Supplementary Note: Stepwise mutation of an antibody Fv against a subtilisin inhibitor domain protein

The target was a subtilisin inhibitor domain-containing protein from Actinosynnema, and the binder was an antibody Fv made of a heavy chain (HC) and a light chain (LC). Residues are numbered sequentially along each chain as shown.

Target sequence: MHAKATGLLTALVVAGVVLTPQASAAEATWTDVELMVVHDHGSAVKARLICPPTEESTHPDSQAACAALDAVAGDLDALPVDDQAQCTYEWMPLTASATGMINGTSVQWERQYPNQCVLDSTTGVVFAVEASQPA

Starting binder, HC then LC: VH: QVQLVQSGAEVKKPGSSVKVSCKASGGTFSNRRYSWVRQAPGQGLEWMGSIRASNGKTNYAQKFQGRVTITADESTSTAYMELSSLRSEDTAVYYCARNFHHELDHWGQGTLVTVSS VL: DIQMTQSPSSVSASVGDRVTITCRASQGIDHALNWYQQKPGKAPKLLIYAAKILESGVPSRFSGSGSGTDFTLTISSLQPEDFATYYCQQHYSSWTFGQGTKVEIK

In silico complex, binder last:
């Protein structure tokens, strides 16, 4: 039961407003996760993704990343592969990781990719965290 | 935990068709690709094709073009593979498997299809 | 289609031995190669992807190497549970598997 089982619904009247506790999914929608990409022979890049987005979310496109993550119910291994991407499998490895909270559940996720193209085609906007974009 | 449960063994006559089902549970179905791989007795693995469940887009191995049809039903979280014009050399265990990217990270238990006159 | 040729077809080895299995592609495929293990009566299991990356939960005694046309799966110290058939699979163009290498415990 997502709602609190002992929940007594109490109507509160404050300044003409009736407030009733909602038993629905308010507790499981929060995301605050650090996304990191570590390049072999290069820098590490990281971003904080907060869903729903706030000003504290540093991801370059938090709205799109949150939508993509929601579409897979927070399952990073389920992110849709871009079927039209034609990547070479040149060896320029990088590691993507996610640490924090997704939909109220603690996550510690990591996967290595053979190169940037394969990472991009596998994870889409979620791991599009390159800090080099501010110019 | 992701599980892929396939339909039971079948015995078919030459010239007929078979349709094998693969029900996914414990994970997201619509955002995934599913592949079909067969293995004749005592032989190796042979990729037949794949489907993206959300949009029905398929890719088929050239050998099976025109004989194989792969479909998916999002409402039941089930992928299907239908092979037509069966021959004795189509006797094999047919596996469904879930794609991560270009690798198959979860496999069904296999379905034996026997084609005999 | 790209042909994948494994060697040897079979190998008999003792527990603790180093076992090396090779896979050759009929054309260059960069690192677009996976390795699978299949035990008798069971579905295959992914071991290695992108030629060199170990799948989560796979013991570290397994390793992959190579690029282009020549690839190697190595088991550094063979264990009784490693008795199985091993398949390489390319995904550079379409998907094809090697014919398999059976590892038998002496």
């Amino acid at each position: 039961m997502h709602a609190k089982a002992t929940g007594l619904l109490t109507a509160l009247v404050v300044a003409g407003v009736v407030l009733t506790p909602q038993a629905s999914a308010a507790e499981a929608t929060w995301t605050d996760v650090e996304l990191m990409v570590v390049h072999d022979h290069g820098s590490a890049v990281k971003a904080r993704l907060i869903c729903p987005p706030t000003e504290e979310s540093t991801h370059p496109d938090s709205q799109a990343a949150c939508a993509a993550l929601d579409a897979v119910a927070g399952d990073l291994d389920a992110l849709p592969v871009d079927d039209q991407a034609q990547c070479t499998y040149e060896w320029m490895p990088l590691t993507a990781s996610a640490t924090g909270m997704i939909n109220g559940t603690s996550v510690q996720w990591e996967r290595q990719y053979p190169n940037q193209c394969v990472l991009d085609s596998t994870t889409g906007v979620v791991f599009a965290v390159e800090a080099s974009q501010p110019a | 935990q992701v599980q892929l449960v396939q339909s039971g063994a079948e015995v078919k006559k030459p010239g007929s068709s078979v349709k094998v089902s693969c029900k996914a549970s414990g994970g997201t179905f619509s955002n995934r690709r599913y592949s079909w791989v067969r293995q004749a007795p005592g032989q190796g693995l042979e990729w037949m094709g794949s489907i993206r469940a959300s949009n029905g887009k398929t890719n088929y191995a050239q050998k099976f073009q025109g004989r194989v049809t792969i479909t998916a039903d999002e409402s039941t979280s089930t992928a299907y593979m239908e092979l037509s014009s069966l021959r004795s050399e189509d006797t094999a265990v047919y596996y469904c498997a879930r794609n991560f990217h270009h690798e198959l990270d979860h496999w069904g238990q296999g379905t034996l299809v026997t084609v005999s006159s | 289609d790209i042909q994948m040729t494994q060697s040897p077809s079979s190998v008999s080895a003792s527990v603790g031995d180093r076992v090396t299995i090779t896979c050759r592609a009929s054309q260059g495929i960069d690192h677009a190669l996976n390795w699978y293990q299949q035990k008798p009566g069971k579905a295959p299991k992914l071991l290695i992807y992108a030629a060199k990356i170990l799948e989560s939960g796979v013991p570290s005694r397994f390793s992959g190497s190579g690029s282009g046309t020549d690839f190697t799966l190595t088991i550094s110290s063979l264990q009784p549970e490693d008795f199985a058939t091993y398949y390489c699979q390319q995904h550079y163009s379409s998907w094809t598997f090697g014919q398999g290498t059976k590892v038998e415990i002496k």

In the starting design, the HC covered one side of the site and the LC the other. In CDR-H1, HC Asn31 hydrogen-bonded to the backbone of target Ala71, HC Arg32 formed a salt bridge with target Asp75 and a hydrogen bond to the backbone of Asp77, and HC Arg33 paired with target Asp83. HC Arg52 in CDR-H2 also reached Asp83. In CDR-H3, HC Phe100 lay against target Asp77, Arg111 and Thr122, while HC His101 contacted Val81, Ser121 and Thr122. On the LC side, His31, Ala50, Lys52 and Ile53 surrounded target Tyr89 and Trp91, and LC Glu55 formed a salt bridge with target Arg111. All structures and all binding outcomes in this note were computed from models; none was measured.

Trial 1 combined HC T28V in CDR-H1 with LC H31Y in CDR-L1. The pair was predicted to impair the binder, and the baseline was kept. HC Val28 gained fuller contact with target Val72, which Thr28 had only grazed. LC Tyr31 still lay against target Tyr89 and Trp91 but lost both of His31's hydrogen bonds to Tyr89. That loss may have outweighed the gain at position 28, although the two mutations were not separated.

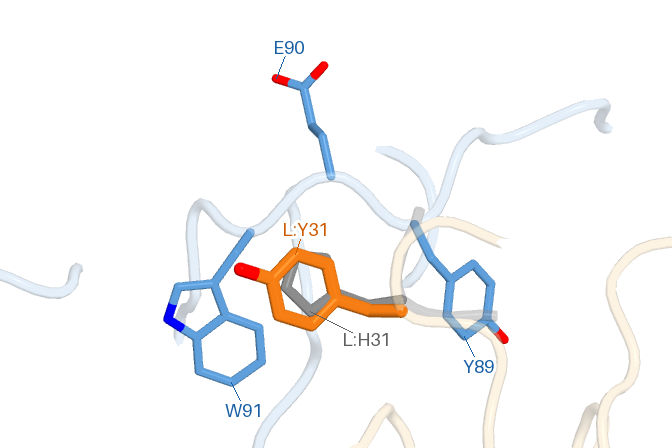
LC H31Y beside target Tyr89, Glu90 and Trp91, with the old side chain in gray, the new one in orange and the target residues in blue. Only one of the repeated predictions is pictured each time, with dashes for its possible hydrogen bonds; only those that persist from model to model count as bonds in the text.

Trial 2 tested LC K52L in CDR-L2. The variant probably bound the target about equally well, by prediction, and the baseline stayed. Lys52 had rested against target Trp91, and Leu52 did the same. Since no salt bridge was modelled for the lysine, its charge was probably of little use here.

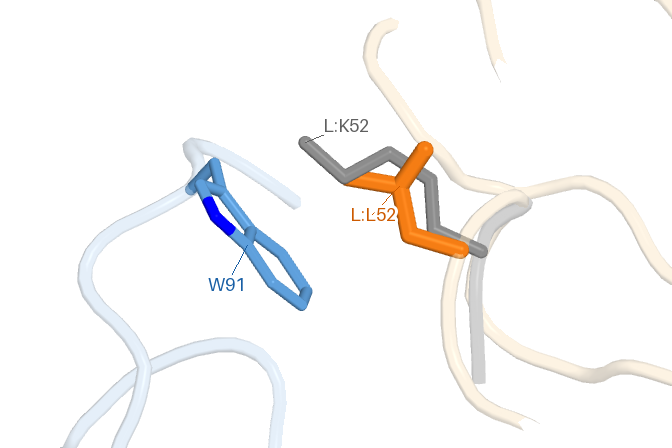
LC K52L beside target Trp91.

Trial 3 placed HC F100N in CDR-H3. Its predicted effect on binding was unfavorable, so the baseline was unchanged. Phe100 had covered target Asp77, Arg111 and Thr122; Asn100 made only slight contact with Asp77 and Arg111. HC His101 also lost its hydrogen bond to Ser121, and LC Glu55 its salt bridge with Arg111. The likeliest reason is that a small polar side chain could not replace the aromatic surface.

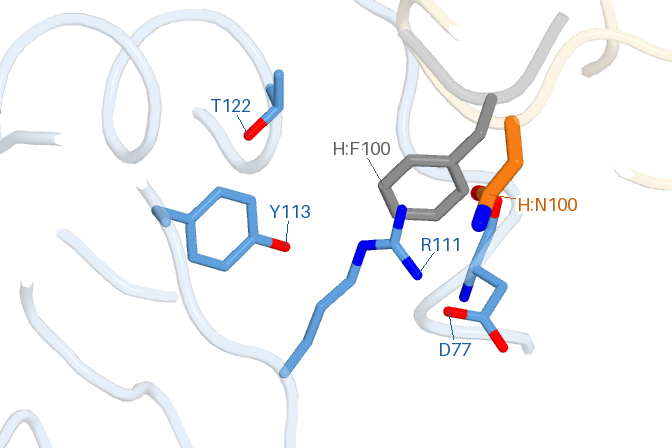
HC F100N beside target Asp77, Arg111, Tyr113 and Thr122.

Trial 4 joined HC T28F in CDR-H1 to HC H102N in CDR-H3. Placed in the baseline, the pair was predicted to be favorable to binding, and it became the new baseline. HC Phe28 covered target Val72 and Ala78, where Thr28 had made only a marginal contact with Val72. Residue 102 grazed target Tyr89 both before and after. HC Asn31 now hydrogen-bonded to the backbone of Ala78, and HC Arg32 to that of Leu79. The larger hydrophobic side chain at position 28 plausibly helped, but the share of each mutation is unknown.

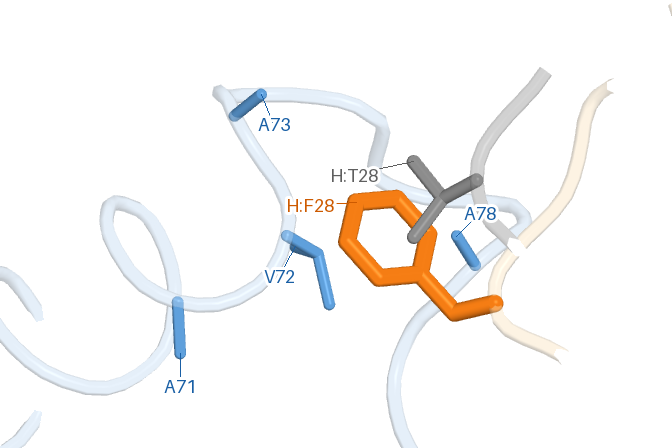
HC T28F beside target Ala71, Val72, Ala73 and Ala78.

Trial 5 changed that new phenylalanine, with HC F28M, and added LC A50I in CDR-L2. After F28M/A50I, the predicted affinity for the target was much lower, and the baseline was retained. The direct contacts did not foretell this: HC Met28 still touched target Val72 and Ala78, and LC Ile50 kept Tyr89 and Pro114 while adding Trp91. Elsewhere, however, HC Asn31 and Arg32 lost their hydrogen bonds to the backbones of Ala78 and Leu79, which may account for part of the drop.

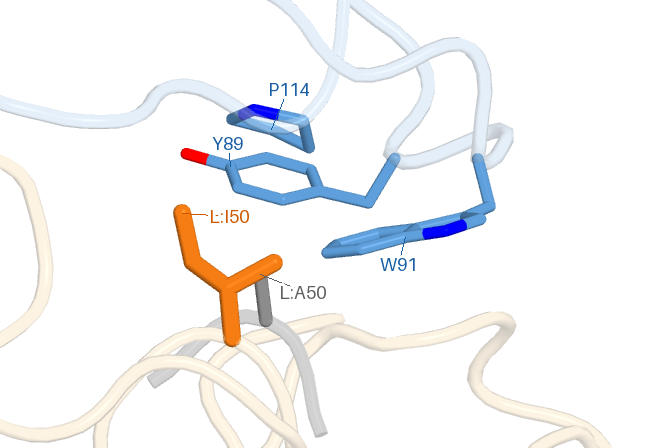
LC A50I beside target Tyr89, Trp91 and Pro114.

Trial 6 tested HC H101F in CDR-H3. H101F against the target: favorable, by prediction, and the mutation was carried forward. His101 had touched target Val81 and Thr122 and hydrogen-bonded to Tyr89 and Ser121. Phe101 gave up those hydrogen bonds but lay against Val81, Val118, Ser121 and Thr122. A larger, less polar ring probably suited this partly hydrophobic patch better.

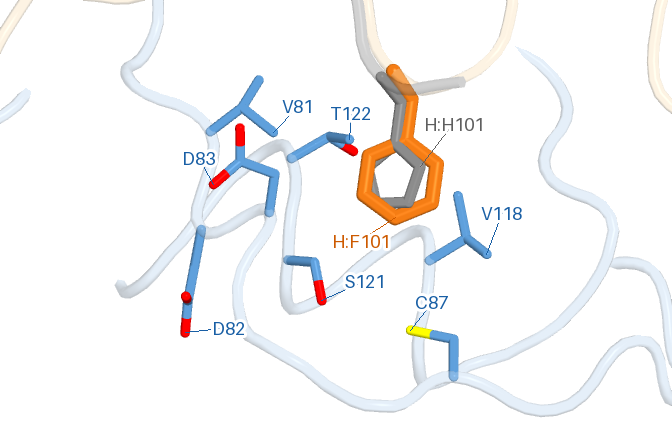
HC H101F beside target Val81, Asp82, Asp83, Cys87, Val118, Ser121 and Thr122.

Trial 7 paired HC F100L with LC Y49F, a framework position. The verdict was an equivalent binder, as modelled, and the baseline stayed. HC Leu100 only skimmed target Val81 and Thr122, and LC Phe49 lost the hydrogen bond that Tyr49 had made to the backbone of Gln112. The salt bridges from HC Glu103 and LC Glu55 to target Arg111 also disappeared. The contacts do not explain why so much could go without a predicted cost.

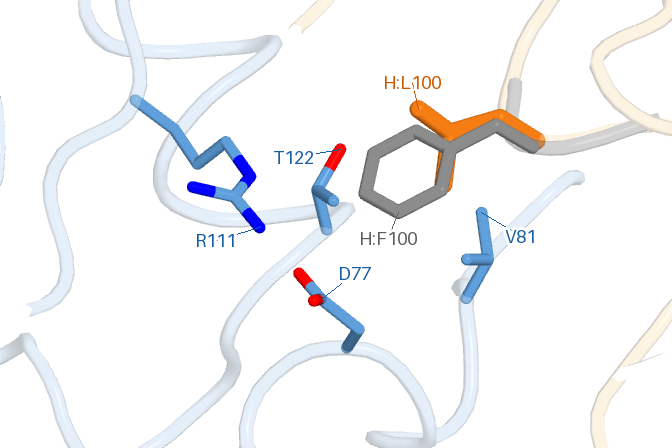
HC F100L beside target Asp77, Val81, Arg111 and Thr122.

Trial 8 combined LC H31Y with LC I53H in CDR-L2. The variant probably bound the target far worse, by prediction, and was not carried forward. In the baseline, His31 lay against target Trp91, and Ile53 against Trp91, Gln112, Tyr113 and Pro114. The variant could not be modelled in a reliable bound position, so its new contacts cannot be described. Replacing hydrophobic Ile53 with a more polar histidine may have contributed.

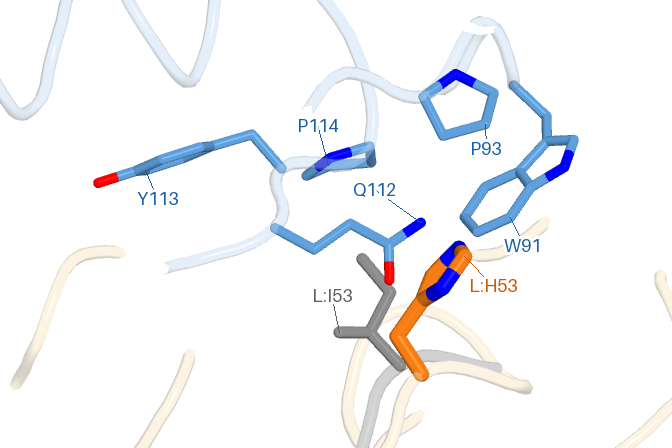
LC I53H, laid onto the earlier design's pose, beside target Trp91, Pro93, Gln112, Tyr113 and Pro114.

Trial 9 returned to HC F100N, now with Phe28, Asn102 and Phe101 in the HC. Its predicted effect on binding was null, and the baseline was kept. Asn100 again gave up most of the phenylalanine's contact, leaving only light touches on target Val81 and Arg111. The same mutation had been unfavorable in the starting design; the neighboring Phe101 may since have made position 100 less critical.

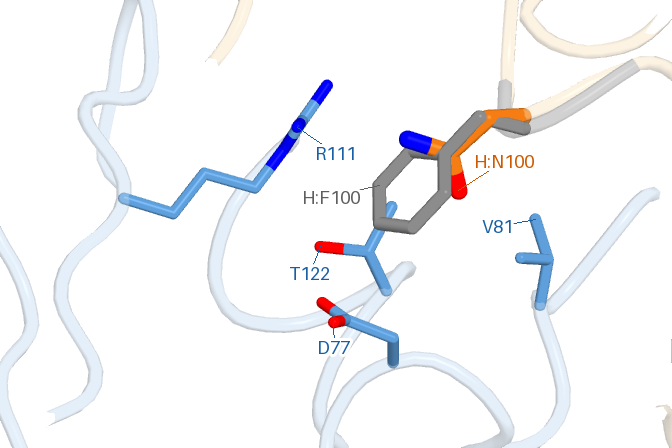
HC F100N beside target Asp77, Val81, Arg111 and Thr122.

Trial 10 joined HC R32E in CDR-H1 to LC D30I in CDR-L1. In the baseline, the pair was predicted to be strongly unfavorable to binding, and it was dropped. Arg32 had hydrogen-bonded to the backbones of target Asp77 and Leu79 and touched Val81, while LC Asp30 lay against Tyr89. No dependable bound position was found for the variant. Reversing the charge at position 32, close to acidic target residues, is a plausible cause, but LC D30I was not tested alone.

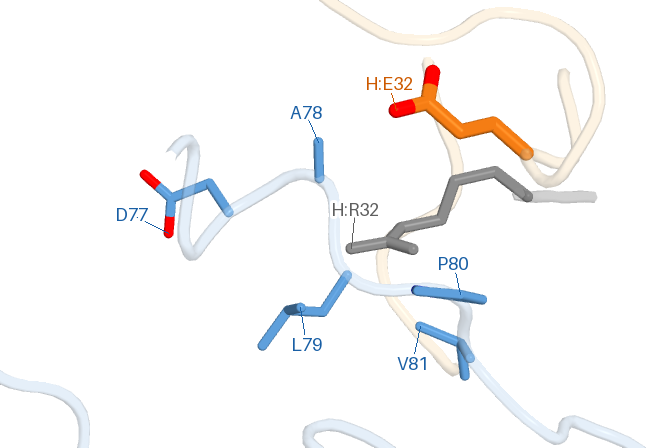
HC R32E beside target Asp77, Ala78, Leu79, Pro80 and Val81.

Trial 11 tested HC F101L. After the mutation, the predicted affinity for the target was about the same, and the baseline stayed. Leu101 kept target Val81 and Thr122 and added Asp83, but lost Val118 and Ser121. The salt bridge between LC Glu55 and Arg111 was also lost. A smaller hydrophobic side chain apparently sufficed here.

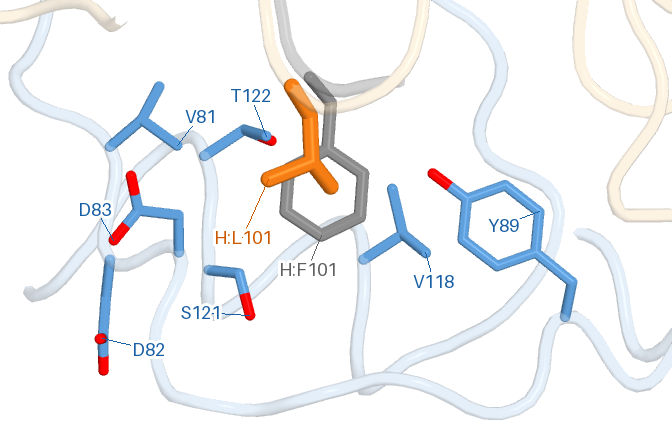
HC F101L beside target Val81, Asp82, Asp83, Tyr89, Val118, Ser121 and Thr122.

Trial 12 combined HC R52G in CDR-H2 with LC H91F in CDR-L3. R52G/H91F against the target: favorable, by prediction, and the pair entered the baseline. The glycine gave up Arg52's salt bridge with target Asp83 and its hydrogen bond to the backbone of Val81. HC Asn55 gained a hydrogen bond to Asp83. LC Phe91 still lay against Tyr89, without the backbone hydrogen bond made by residue 91 before. The contacts do not clearly explain the gain, nor which mutation produced it.

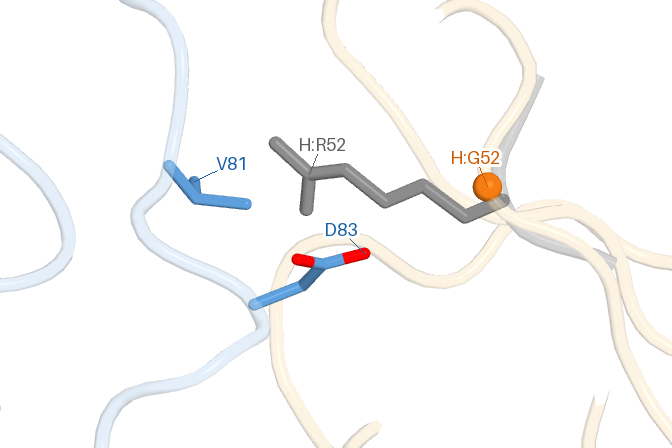
HC R52G beside target Val81 and Asp83.

Trial 13 tested HC N31K in CDR-H1. The verdict was a severely impaired binder, as predicted, and the baseline was unchanged. Lys31 still touched target Pro80, but the hydrogen bond from Asn31 to the backbone of Ala78 was gone, as was that between HC Asn55 and Asp83. Losing the Asn31 hydrogen bond is the simplest explanation.

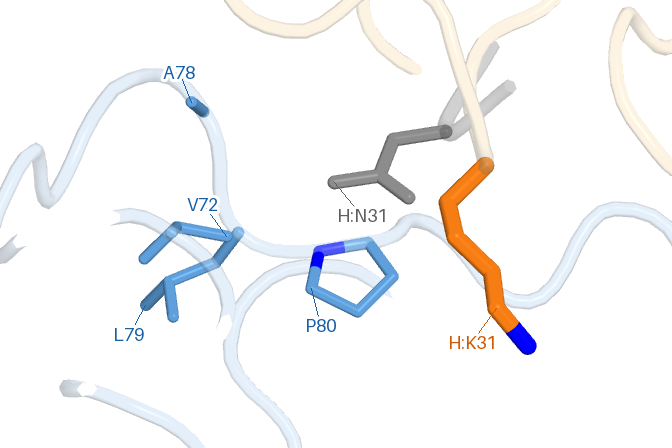
HC N31K beside target Val72, Ala78, Leu79 and Pro80.

Trial 14 paired HC N31I with LC H31F. The variant probably bound the target far worse, by prediction, and the baseline was kept. HC Ile31 touched Pro80 but cannot hydrogen-bond through its side chain, and the link to Ala78 was lost. LC Phe31 spread over target Tyr89, Glu90, Trp91 and Pro114 but lost His31's hydrogen bonds to Tyr89. The added contact evidently did not compensate for the lost polar links.

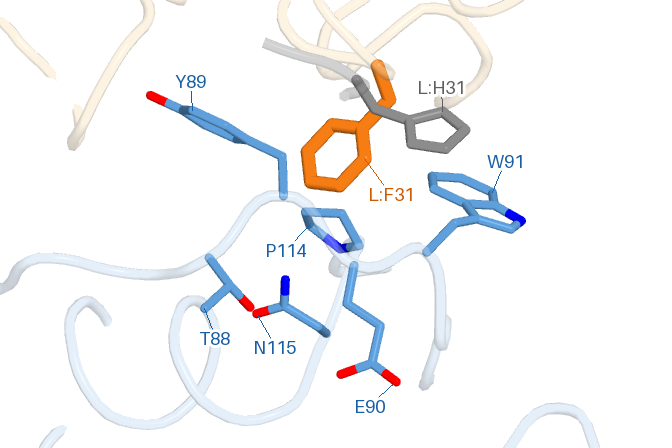
LC H31F beside target Thr88, Tyr89, Glu90, Trp91, Pro114 and Asn115.

Trial 15 repeated LC K52L, this time with LC W95T in CDR-L3. The predicted effect on binding was null, and the baseline stayed. Leu52 lay against target Trp91 as Lys52 had, and residue 95 had no steady target contact in either form, which fits the absence of change.

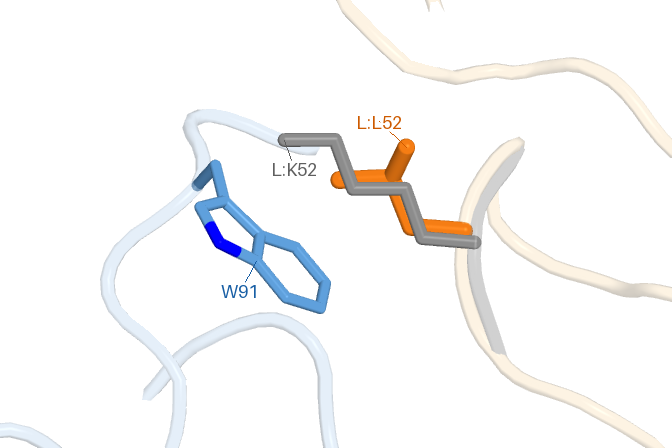
LC K52L beside target Trp91.

Trial 16 combined HC F28T with HC F101H, restoring the starting residues at both positions. In the baseline, the pair was predicted to be highly unfavorable to binding, and it was not adopted. Thr28 barely reached target Ala78. His101 kept Val81 and gained a hydrogen bond to Ser121, but lost its contact with Cys87, Val118 and Thr122. The loss of hydrophobic contact at two places probably explains the decline.

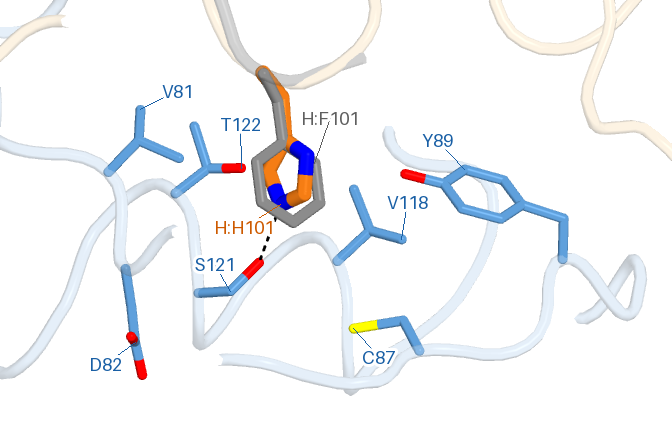
HC F101H beside target Val81, Asp82, Cys87, Tyr89, Val118, Ser121 and Thr122.

The best design overall was therefore the one from trial 12, carrying HC T28F, R52G, H101F and H102N and LC H91F. It was predicted to bind far better than the starting design.

Best binder, HC then LC: VH: QVQLVQSGAEVKKPGSSVKVSCKASGGFFSNRRYSWVRQAPGQGLEWMGSIGASNGKTNYAQKFQGRVTITADESTSTAYMELSSLRSEDTAVYYCARNFFNELDHWGQGTLVTVSS VL: DIQMTQSPSSVSASVGDRVTITCRASQGIDHALNWYQQKPGKAPKLLIYAAKILESGVPSRFSGSGSGTDFTLTISSLQPEDFATYYCQQFYSSWTFGQGTKVEIK

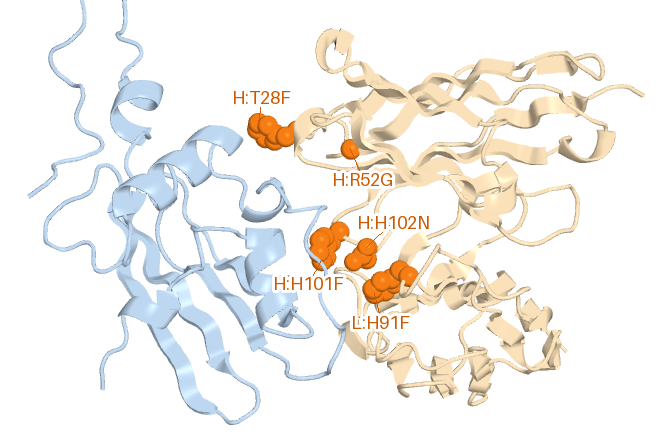
The whole final complex, with the target in pale blue, the binder in pale orange and the side chains that differ from the start as orange spheres.

Taken together, the predictions favor a binder that sets hydrophobic side chains against two patches of this target and keeps a few exact polar links. At HC position 28, phenylalanine facing Val72 and Ala78 was favored, although every change there came with another mutation. At HC position 101, phenylalanine improved on histidine by itself, and leucine was about equal. HC position 100 became tolerant once the other HC changes were present. HC Asn31 should be kept for its hydrogen bond to the backbone of Ala78: lysine alone was strongly disfavored, and isoleucine also failed in a pair. HC Arg32 is best left positive, though its reversal was tested only alongside LC D30I. On the LC side, His31 is best retained for its hydrogen bonds to Tyr89, and Ile53 for its hydrophobic contacts, with the caution that both were changed only in combinations. LC position 52 needs only a side chain that rests on Trp91; lysine and leucine served equally. A salt bridge should not be prized for its own sake, since those to Arg111, and that from HC Arg52 to Asp83, were lost without a predicted penalty.